# Minibinder design against a Serratia conjugal transfer nickase/helicase domain-containing protein

Target sequence: MQEIAVTTEQPINVPAAEDNSGETFWQWLCVGFREGQIPVNQEGARAHMVSGFVFLCVPEIFHLYIKECGKARSDRNGIQKAFEKMGKHRVRKGQRFFIGHLYQEPAGCGPYKRINGYLVKANSLYGGSNVPKDSPFLLIP

Starting binder sequence: QYFRFPDPEDLEDFRRLLREAARSGTADAVDDVAFFMAQFAFTPGPGMYEYMRDLLREDLGDRFSDAEIDELVERIREHARKEYGIDYDQ

Co-folded model of the target and the binder:
């Protein structure tokens, strides 16, 4: 009979409790903005700086999250509702979205499309990191 | 095009939510359709709910009557107006 050595099995370093889907999305935003992994202020960006806020394009920012983090598209409504319950976004007159004019050309000239977005304080996302300059592509009318 | 989804996958998601609302008939499935619609800054204009009827008829017309489709669409319209303050046919 061989002696069986006792080995200490370490658990995988994973949180003991399942993460809230809204909090998981929020952390993805924070890391993504601080590390420069989420494009901002450029053509095709789904986030734009405006006067101390980040305008998060809806639904496009959730499309990006779902694709990059391997979520199911059917989870989008639930993720978005969970995010809204966290109260990170600015609400005005009971409305959770601001309307942005997203231009194809910088300097607010030429064609634009109307787009829904959350306004989130830039410091909440960037923390102590430098906040980028305002986007030349997005105006809030 | 006056209410165009940003990409083809959005239209497919919308059709899936409509089919689920028709299949289940639950308040939650109706809310899922209305919440999804509320994400988009569509230009106000005629025919969003008629388009919704067309999609349902195309996808489920062999299993649901026109009256059943009309009833579902009216439930969605009423819910969207009440919960999200939207009506695209105004």
């Amino acid at each position: 009979m061989q002696e069986i050595a006792v080995t200490t099995e370490q658990p995988i370093n994973v949180p003991a409790a399942e993460d809230n889907s809204g909090e998981t999305f929020w952390q993805w935003l924070c890391v993504g903005f601080r590390e420069g992994q989420i494009p901002v202020n450029q053509e095709g960006a789904r986030a734009h700086m405006v006067s101390g806020f980040v305008f998060l394009c809806v639904p496009e920012i959730f499309h990006l999250y779902i694709k990059e983090c391997g979520k199911a598209r059917s989870d989008r409504n639930g993720i978005q509702k969970a995010f809204e319950k966290m109260g990170k976004h600015r609400v005005r007159k009971g409305q959770r979205f601001f309307i942005g004019h997203l231009y194809q050309e910088p300097a607010g000239c030429g064609p634009y499309k109307r787009i829904n977005g959350y306004l989130v304080k830039a410091n909440s996302l960037y923390g102590g990191s430098n906040v980028p300059k305002d986007s030349p592509f997005l105006l809030i009318p | 095009q006056y209410f165009r989804f940003p990409d083809p996958e959005d239209l497919e998601d919308f059709r899936r939510l409509l089919r689920e609302a028709a299949r289940s008939g639950t308040a939650d499935a109706v809310d899922d359709v209305a919440f999804f619609m509320a994400q988009f800054a569509f230009t106000p204009g005629p025919g969003m709910y008629e388009y919704m009827r067309d999609l349902l008829r195309e996808d489920l017309g062999d299993r649901f009557s026109d009256a059943e489709i009309d009833e579902l669409v009216e439930r969605i319209r009423e819910h969207a107006r009440k919960e999200y303050g939207i009506d695209y046919d105004q």

All structures and binding effects here are model predictions, and experiments might show otherwise.

## R16H/A38H

In the starting binder, R16 on helix 1 rests against target S74, and A38 on helix 2 makes a backbone hydrogen bond to target N116. R16H/A38H is predicted to render the binder more potent, and this variant becomes the current lead.

H16 has no lasting contact. H38 keeps the backbone bond, lies against target R96 and F97 and hydrogen-bonds to R96, which binder F35 and Y84 now also touch. This enclosure of R96 probably explains the gain, though neither change is tested alone.

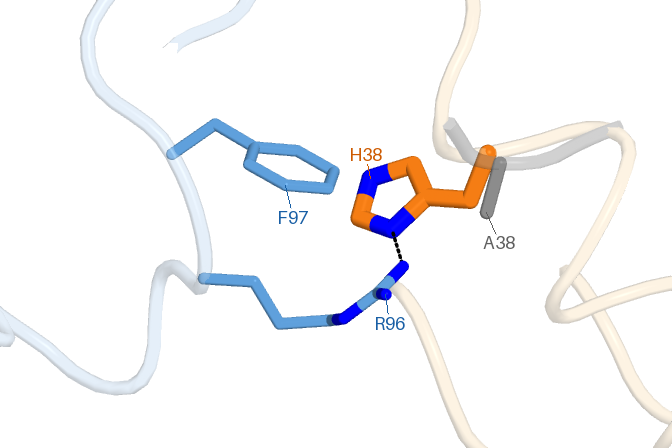
A38H beside target R96 and F97, with the old side chain gray, the new one orange and target residues blue. Each close-up shows one of several predicted models, with close polar atoms joined by dashes; the text counts only contacts that most of the models share.

## Q39D/T43D

Binder Q39, on helix 2, touches target V58 and hydrogen-bonds to Q80 and, through the backbone, N116. Loop residue T43 hydrogen-bonds to target R114. The computed outcome of Q39D/T43D is a large improvement in target engagement, and both changes are carried forward.

D39 retains those contacts and adds salt bridges to target R76 and R96. D43 pairs with target R114, while binder F42 settles against target R114, I115 and N116. Negative charge appears to suit this arginine-rich surface.

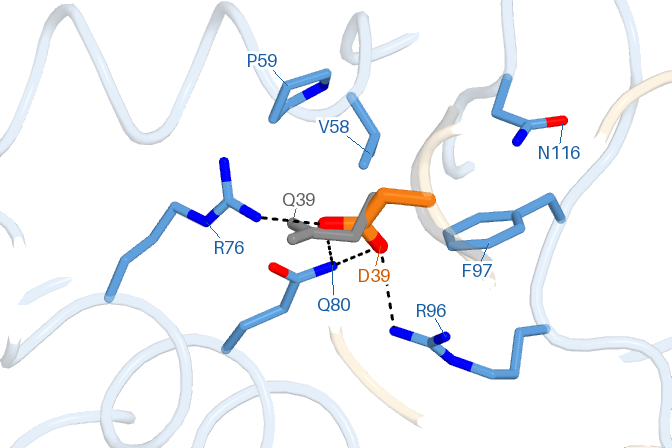
Q39D among target V58, R76, Q80, R96 and N116.

## F35Q/H38K

On helix 2, binder F35 lies across target N77, Q80, K81, E84 and R96, and H38 meets target R96 and F97. Under F35Q/H38K, predicted affinity drops sharply, so the current lead stays.

The variant cannot be placed reliably on the target. Removing a broad aromatic contact and putting a positive lysine beside target R96 could both contribute.

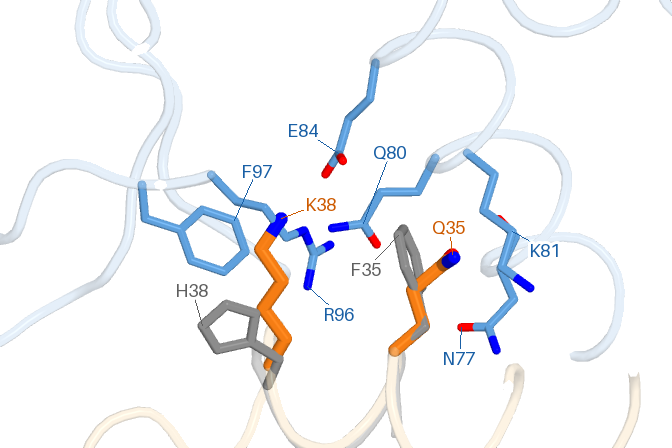
F35Q/H38K laid onto the current lead's pose, with target N77, Q80, K81, E84, R96 and F97.

## H38M/D39Q

Binder H38 hydrogen-bonds to target R96, and D39 bridges target R76 and R96. Relative to the current lead, H38M/D39Q is expected to make a far poorer binder.

M38 still touches target R96 but loses the hydrogen bond, and neutral Q39 forms neither salt bridge. Binder F35 also loses packing against target E84 and R96. Both backbone bonds to target N116 survive, suggesting that the loss lies in side-chain chemistry around the arginines.

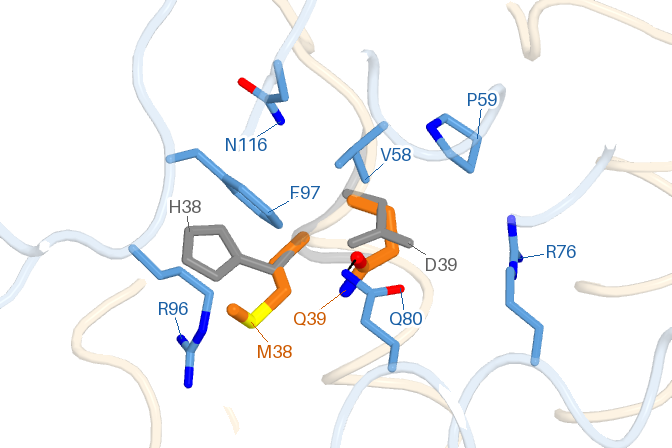
H38M/D39Q near target R76, Q80, R96, F97 and N116.

## F35R/D39N

Binder F35 covers the target helix around Q80 and K81, while D39 pairs with target R76 and R96. With F35R/D39N, the modelled binder falls far short of the current lead.

No dependable bound arrangement emerges. Asparagine resembles aspartate in shape but lacks its charge, and arginine adds positive charge at an already basic site, so electrostatic mismatch is plausible.

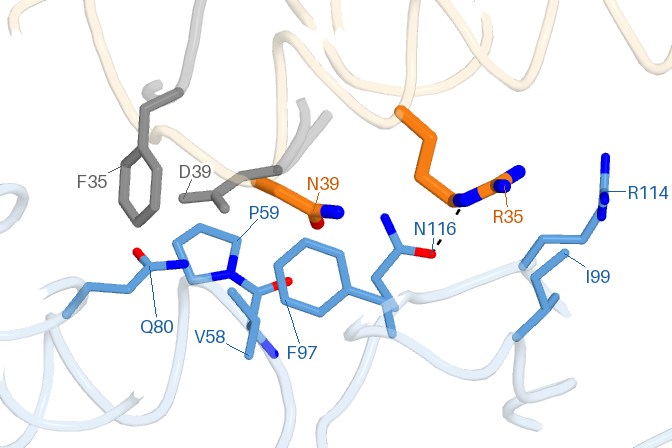
F35R/D39N with target V58, P59, Q80, F97, I99, R114 and N116.

## E9M/D43A

Binder E9, on helix 1, forms a salt bridge with target R73, as D43 does with target R114. E9M/D43A is predicted to leave the binder about equally potent, and it is not adopted.

M9 still leans on target R73, while A43 has no stable partner. Both salt bridges seem dispensable, perhaps because water competes for them. This points to Q39D as the likelier source of the gain from Q39D/T43D.

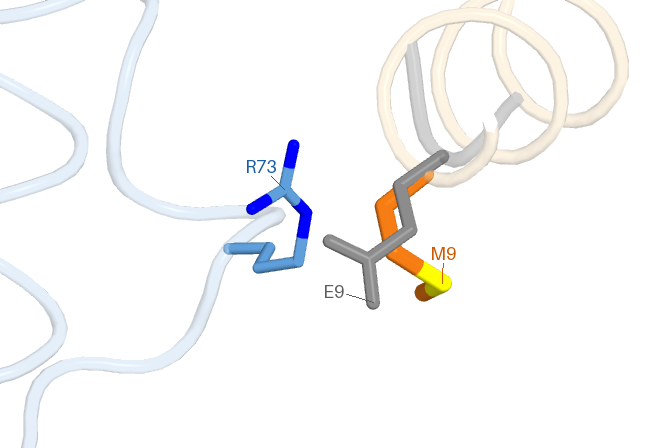
E9M beside target R73.

## A41V/L55A

Binder A41, in the loop after helix 2, only grazes target N116, and L55 on helix 3 has no persistent target contact. The predicted outcome of A41V/L55A is improved engagement, making this variant the current lead.

V41 makes a backbone hydrogen bond to target N116, while A55 stays out of contact. Binder F36 gains packing against target N77, and D39 against target P59. The branched valine may steady the loop, or the smaller alanine may let the helices resettle.

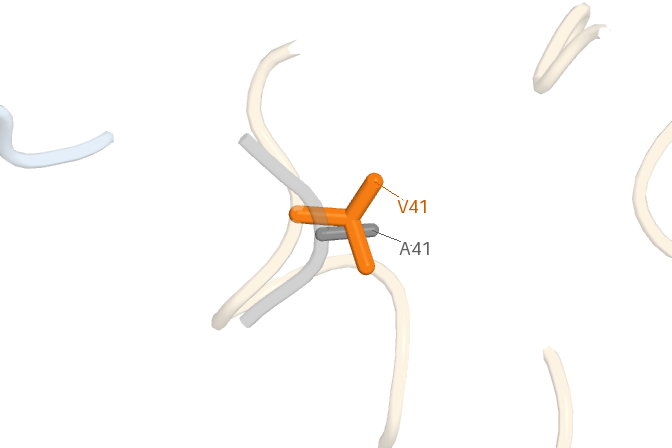
A41V, with no target residue near enough to be drawn.

## D32E/F36Y

On helix 2, binder D32 has a salt bridge to target K81 and a backbone hydrogen bond to N77, while F36 rests on target R76 and N77. Under D32E/F36Y, computed affinity goes down.

Both replacements keep these contacts, and E32 adds a hydrogen bond to target N77, so the local contacts do not explain the loss. Binder F35 loses its backbone bond to target R96 and F42 leaves target I99, possibly because the larger side chains shift the fit.

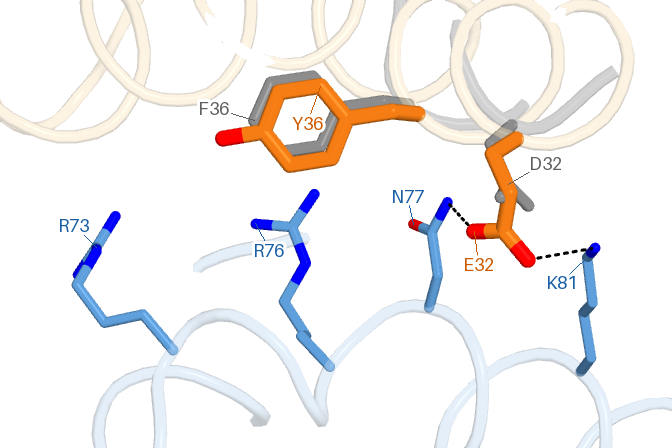
D32E/F36Y near target R73, R76, N77 and K81.

## F35Q/H38M

The rings of binder F35 and H38 both press against target R96, with F35 also reaching the target helix from N77 to E84. F35Q/H38M is predicted to make a much poorer binder than the current lead.

Its position on the target is uncertain. Because methionine is neutral, repulsion from a lysine at position 38 is apparently unnecessary for a large loss, although both rings are again removed together.

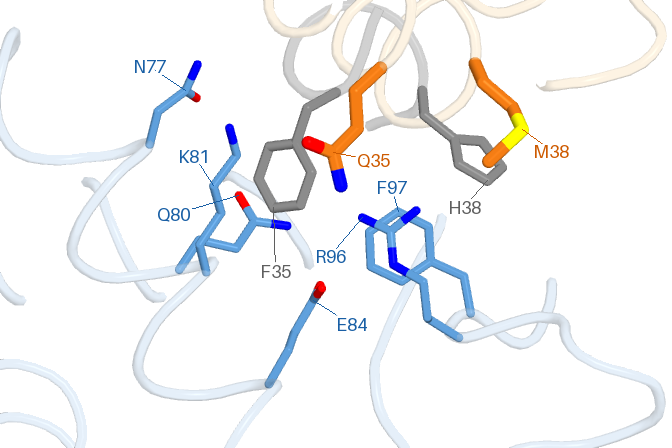
F35Q/H38M with target N77, Q80, K81, E84, R96 and F97.

## Q1P/D32F

The binder's terminal Q1 makes a backbone hydrogen bond to target R114, and D32 engages target N77 and K81. With Q1P/D32F, the binder is expected to underperform the current lead.

P1 holds no steady contact. F32 lies against target K81 but gives up the salt bridge and the backbone bond to N77. Nonpolar packing seems a poor substitute for the polar links lost at these positions.

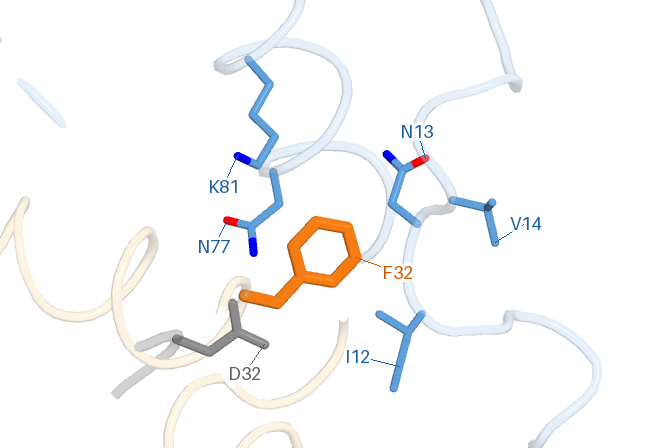
D32F near target I12, N13, V14, N77 and K81.

## L17Q/F36M

Binder L17, on helix 1, just brushes target N77, while F36 sits against target R76 and N77. L17Q/F36M is predicted to render the binder far less potent.

Q17 has no regular target partner, and M36 keeps only target N77. Binder H38 loses its backbone bond to target N116, and D39 slips from target V58 and P59. Losing the ring, or making a possible core leucine polar, may unseat helix 2.

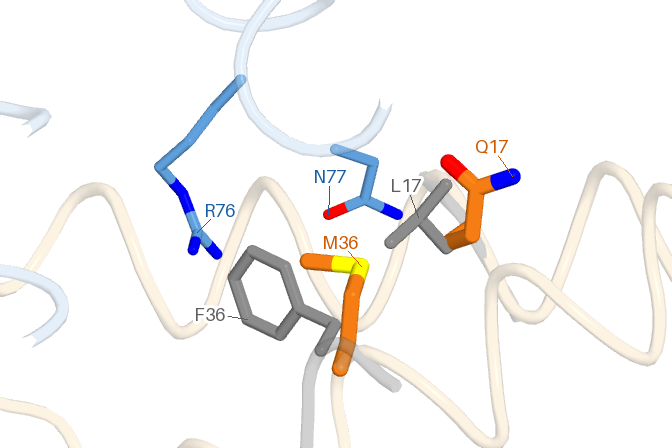
L17Q/F36M with target R76 and N77.

## F35N/D39Q

Binder F35 spreads over target Q80, K81 and their neighbours, and D39 offsets the charges of target R76 and R96. The modelled outcome of F35N/D39Q is a large loss of engagement.

The complex is too uncertain for its contacts to be read. The amides supply neither a broad nonpolar face nor a negative charge, which probably weakens adjacent turns of helix 2 at once.

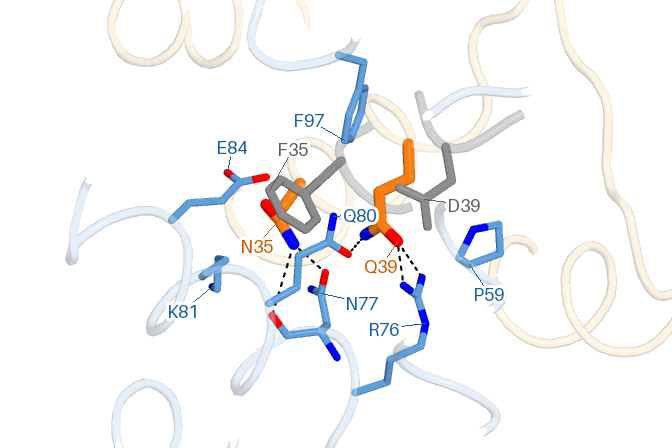
F35N/D39Q with target P59, R76, N77, Q80, K81, E84 and F97.

## R4A/F35N

Binder R4 pairs with target E60, hydrogen-bonds to the V58 backbone and touches I115, though it sits near the positive K113. Binder F35 covers target N77, Q80, K81, E84 and R96. Under R4A/F35N, predicted affinity falls steeply.

A4 keeps none of the arginine's contacts. N35 hydrogen-bonds to target N77, Q80 and R96 but packs only against K81. New hydrogen bonds apparently cannot replace the ring's coverage, though losing R4 may share the blame.

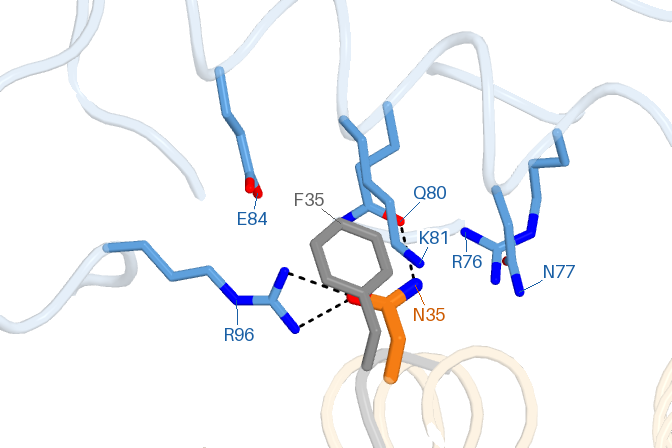
F35N among target R76, N77, Q80, K81, E84 and R96.

## F35I/F36L

Together, binder F35 and F36 line the target helix from R76 to E84. Relative to the current lead, F35I/F36L makes a far poorer binder in the prediction.

No trustworthy binding geometry results. Both replacements are hydrophobic, so the size or flatness of at least one ring probably matters beyond simply being nonpolar.

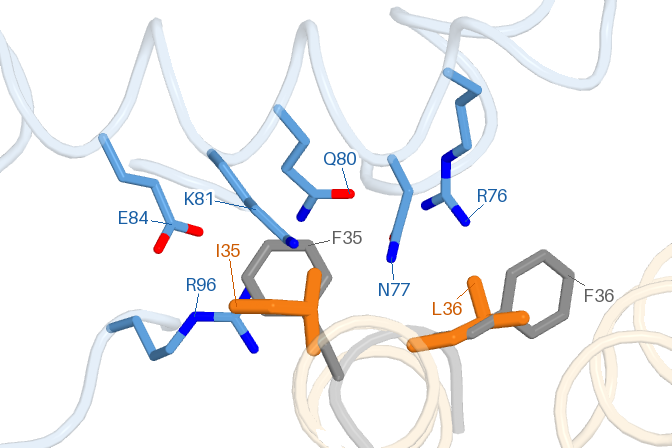
F35I/F36L with target R76, N77, Q80, K81, E84 and R96.

## L17Y/F42Y

Binder L17 scarcely reaches target N77, while loop residue F42 rests on target strand residues I99, R114, I115 and N116. With L17Y/F42Y, the binder is computed to underperform the current lead.

Y17 now packs against target N77, but Y42 retains only target I99 and R114. Binder D43 also loses its seemingly dispensable salt bridge. The added hydroxyl may disturb the loop's seating, or the bulkier Y17 may crowd the binder's helices.

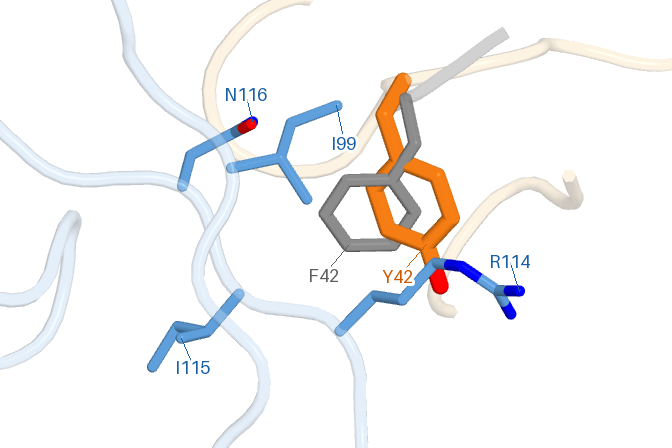
F42Y beside target I99, R114, I115 and N116.

## D32G/D43H

Binder D32 and D43 form salt bridges with target K81 and R114, respectively. D32G/D43H is expected to render the binder less potent.

G32 keeps only the backbone bond to target N77, while H43 touches and hydrogen-bonds to target R114. Since E9M/D43A tolerates losing the acid at 43, glycine is the likelier cause: it cannot pair with target K81 and may loosen helix 2.

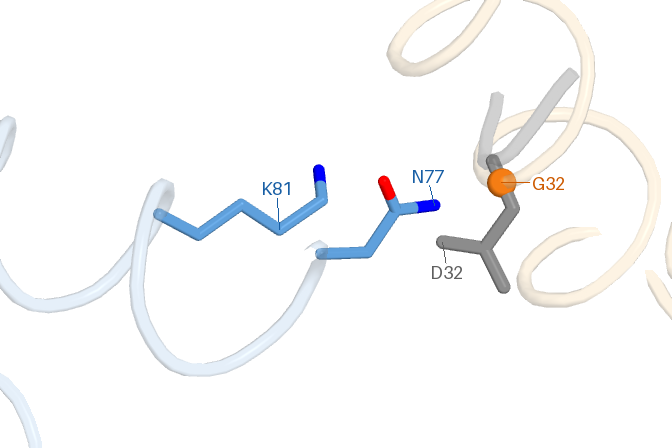
D32G beside target N77 and K81.

## D13S/D39P

Binder D13, on helix 1, pairs with target R73, and D39 links target R76, Q80, R96 and N116. The predicted outcome of D13S/D39P is a severe loss of engagement.

The variant finds no well-defined placement. Two acids facing arginines are gone, and proline, lacking a backbone amide hydrogen, may also distort helix 2 beside target N116.

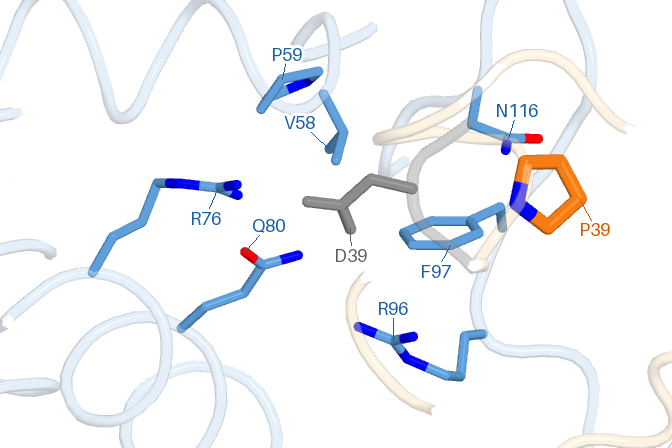
D39P laid onto the current lead's pose, with target V58, P59, R76, Q80, R96 and N116.

## E9K/F35Q

Binder E9 pairs with target R73, while F35 packs between the target's helix and R96. Under E9K/F35Q, modelled affinity goes far down.

The bound structure is unreliable, so contacts offer no explanation. Lysine may repel target R73, but the loss also matches every other variant that replaces F35.

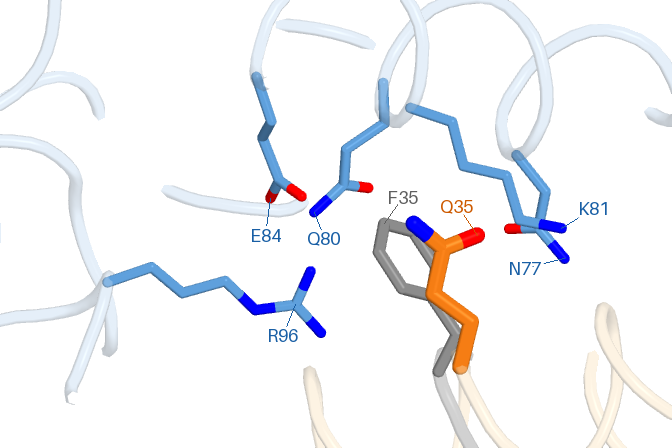
F35Q with target N77, Q80, K81, E84 and R96.

## R16H/A38H/Q39D/A41V/T43D/L55A

The best design overall combines R16H/A38H, Q39D/T43D and A41V/L55A. It is predicted to bind far better than the starting binder, with a confidently modelled interface.

Final binder sequence: QYFRFPDPEDLEDFRHLLREAARSGTADAVDDVAFFMHDFVFDPGPGMYEYMRDALREDLGDRFSDAEIDELVERIREHARKEYGIDYDQ

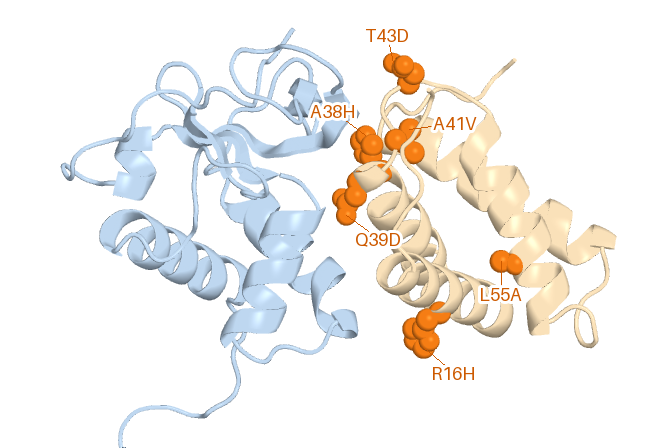
The whole final complex, with the target pale blue, the binder pale orange and side chains that differ from the start as orange spheres.

The predictions favor an interface centred on binder helix 2, although paired changes make each position's role an inference. The strongest case is for phenylalanine at 35, spread across the target helix and R96, and aspartate at 39, between target R76 and R96. Every variant that removes either suffers a large predicted loss. Histidine at 38 offers target R96 both a ring and a hydrogen bond, phenylalanine at 36 covers target R76 and N77, and aspartate at 32 complements target K81.

In the following loop, the predictions favor valine at 41, tested only alongside alanine at 55, and phenylalanine at 42 against the target strands. The binder's acids at 9 and 43 look more negotiable. The changes to avoid are those that neutralize position 39, trade the rings at 35 and 36 for polar or aliphatic side chains, or, more tentatively, add positive charge near the target's arginines.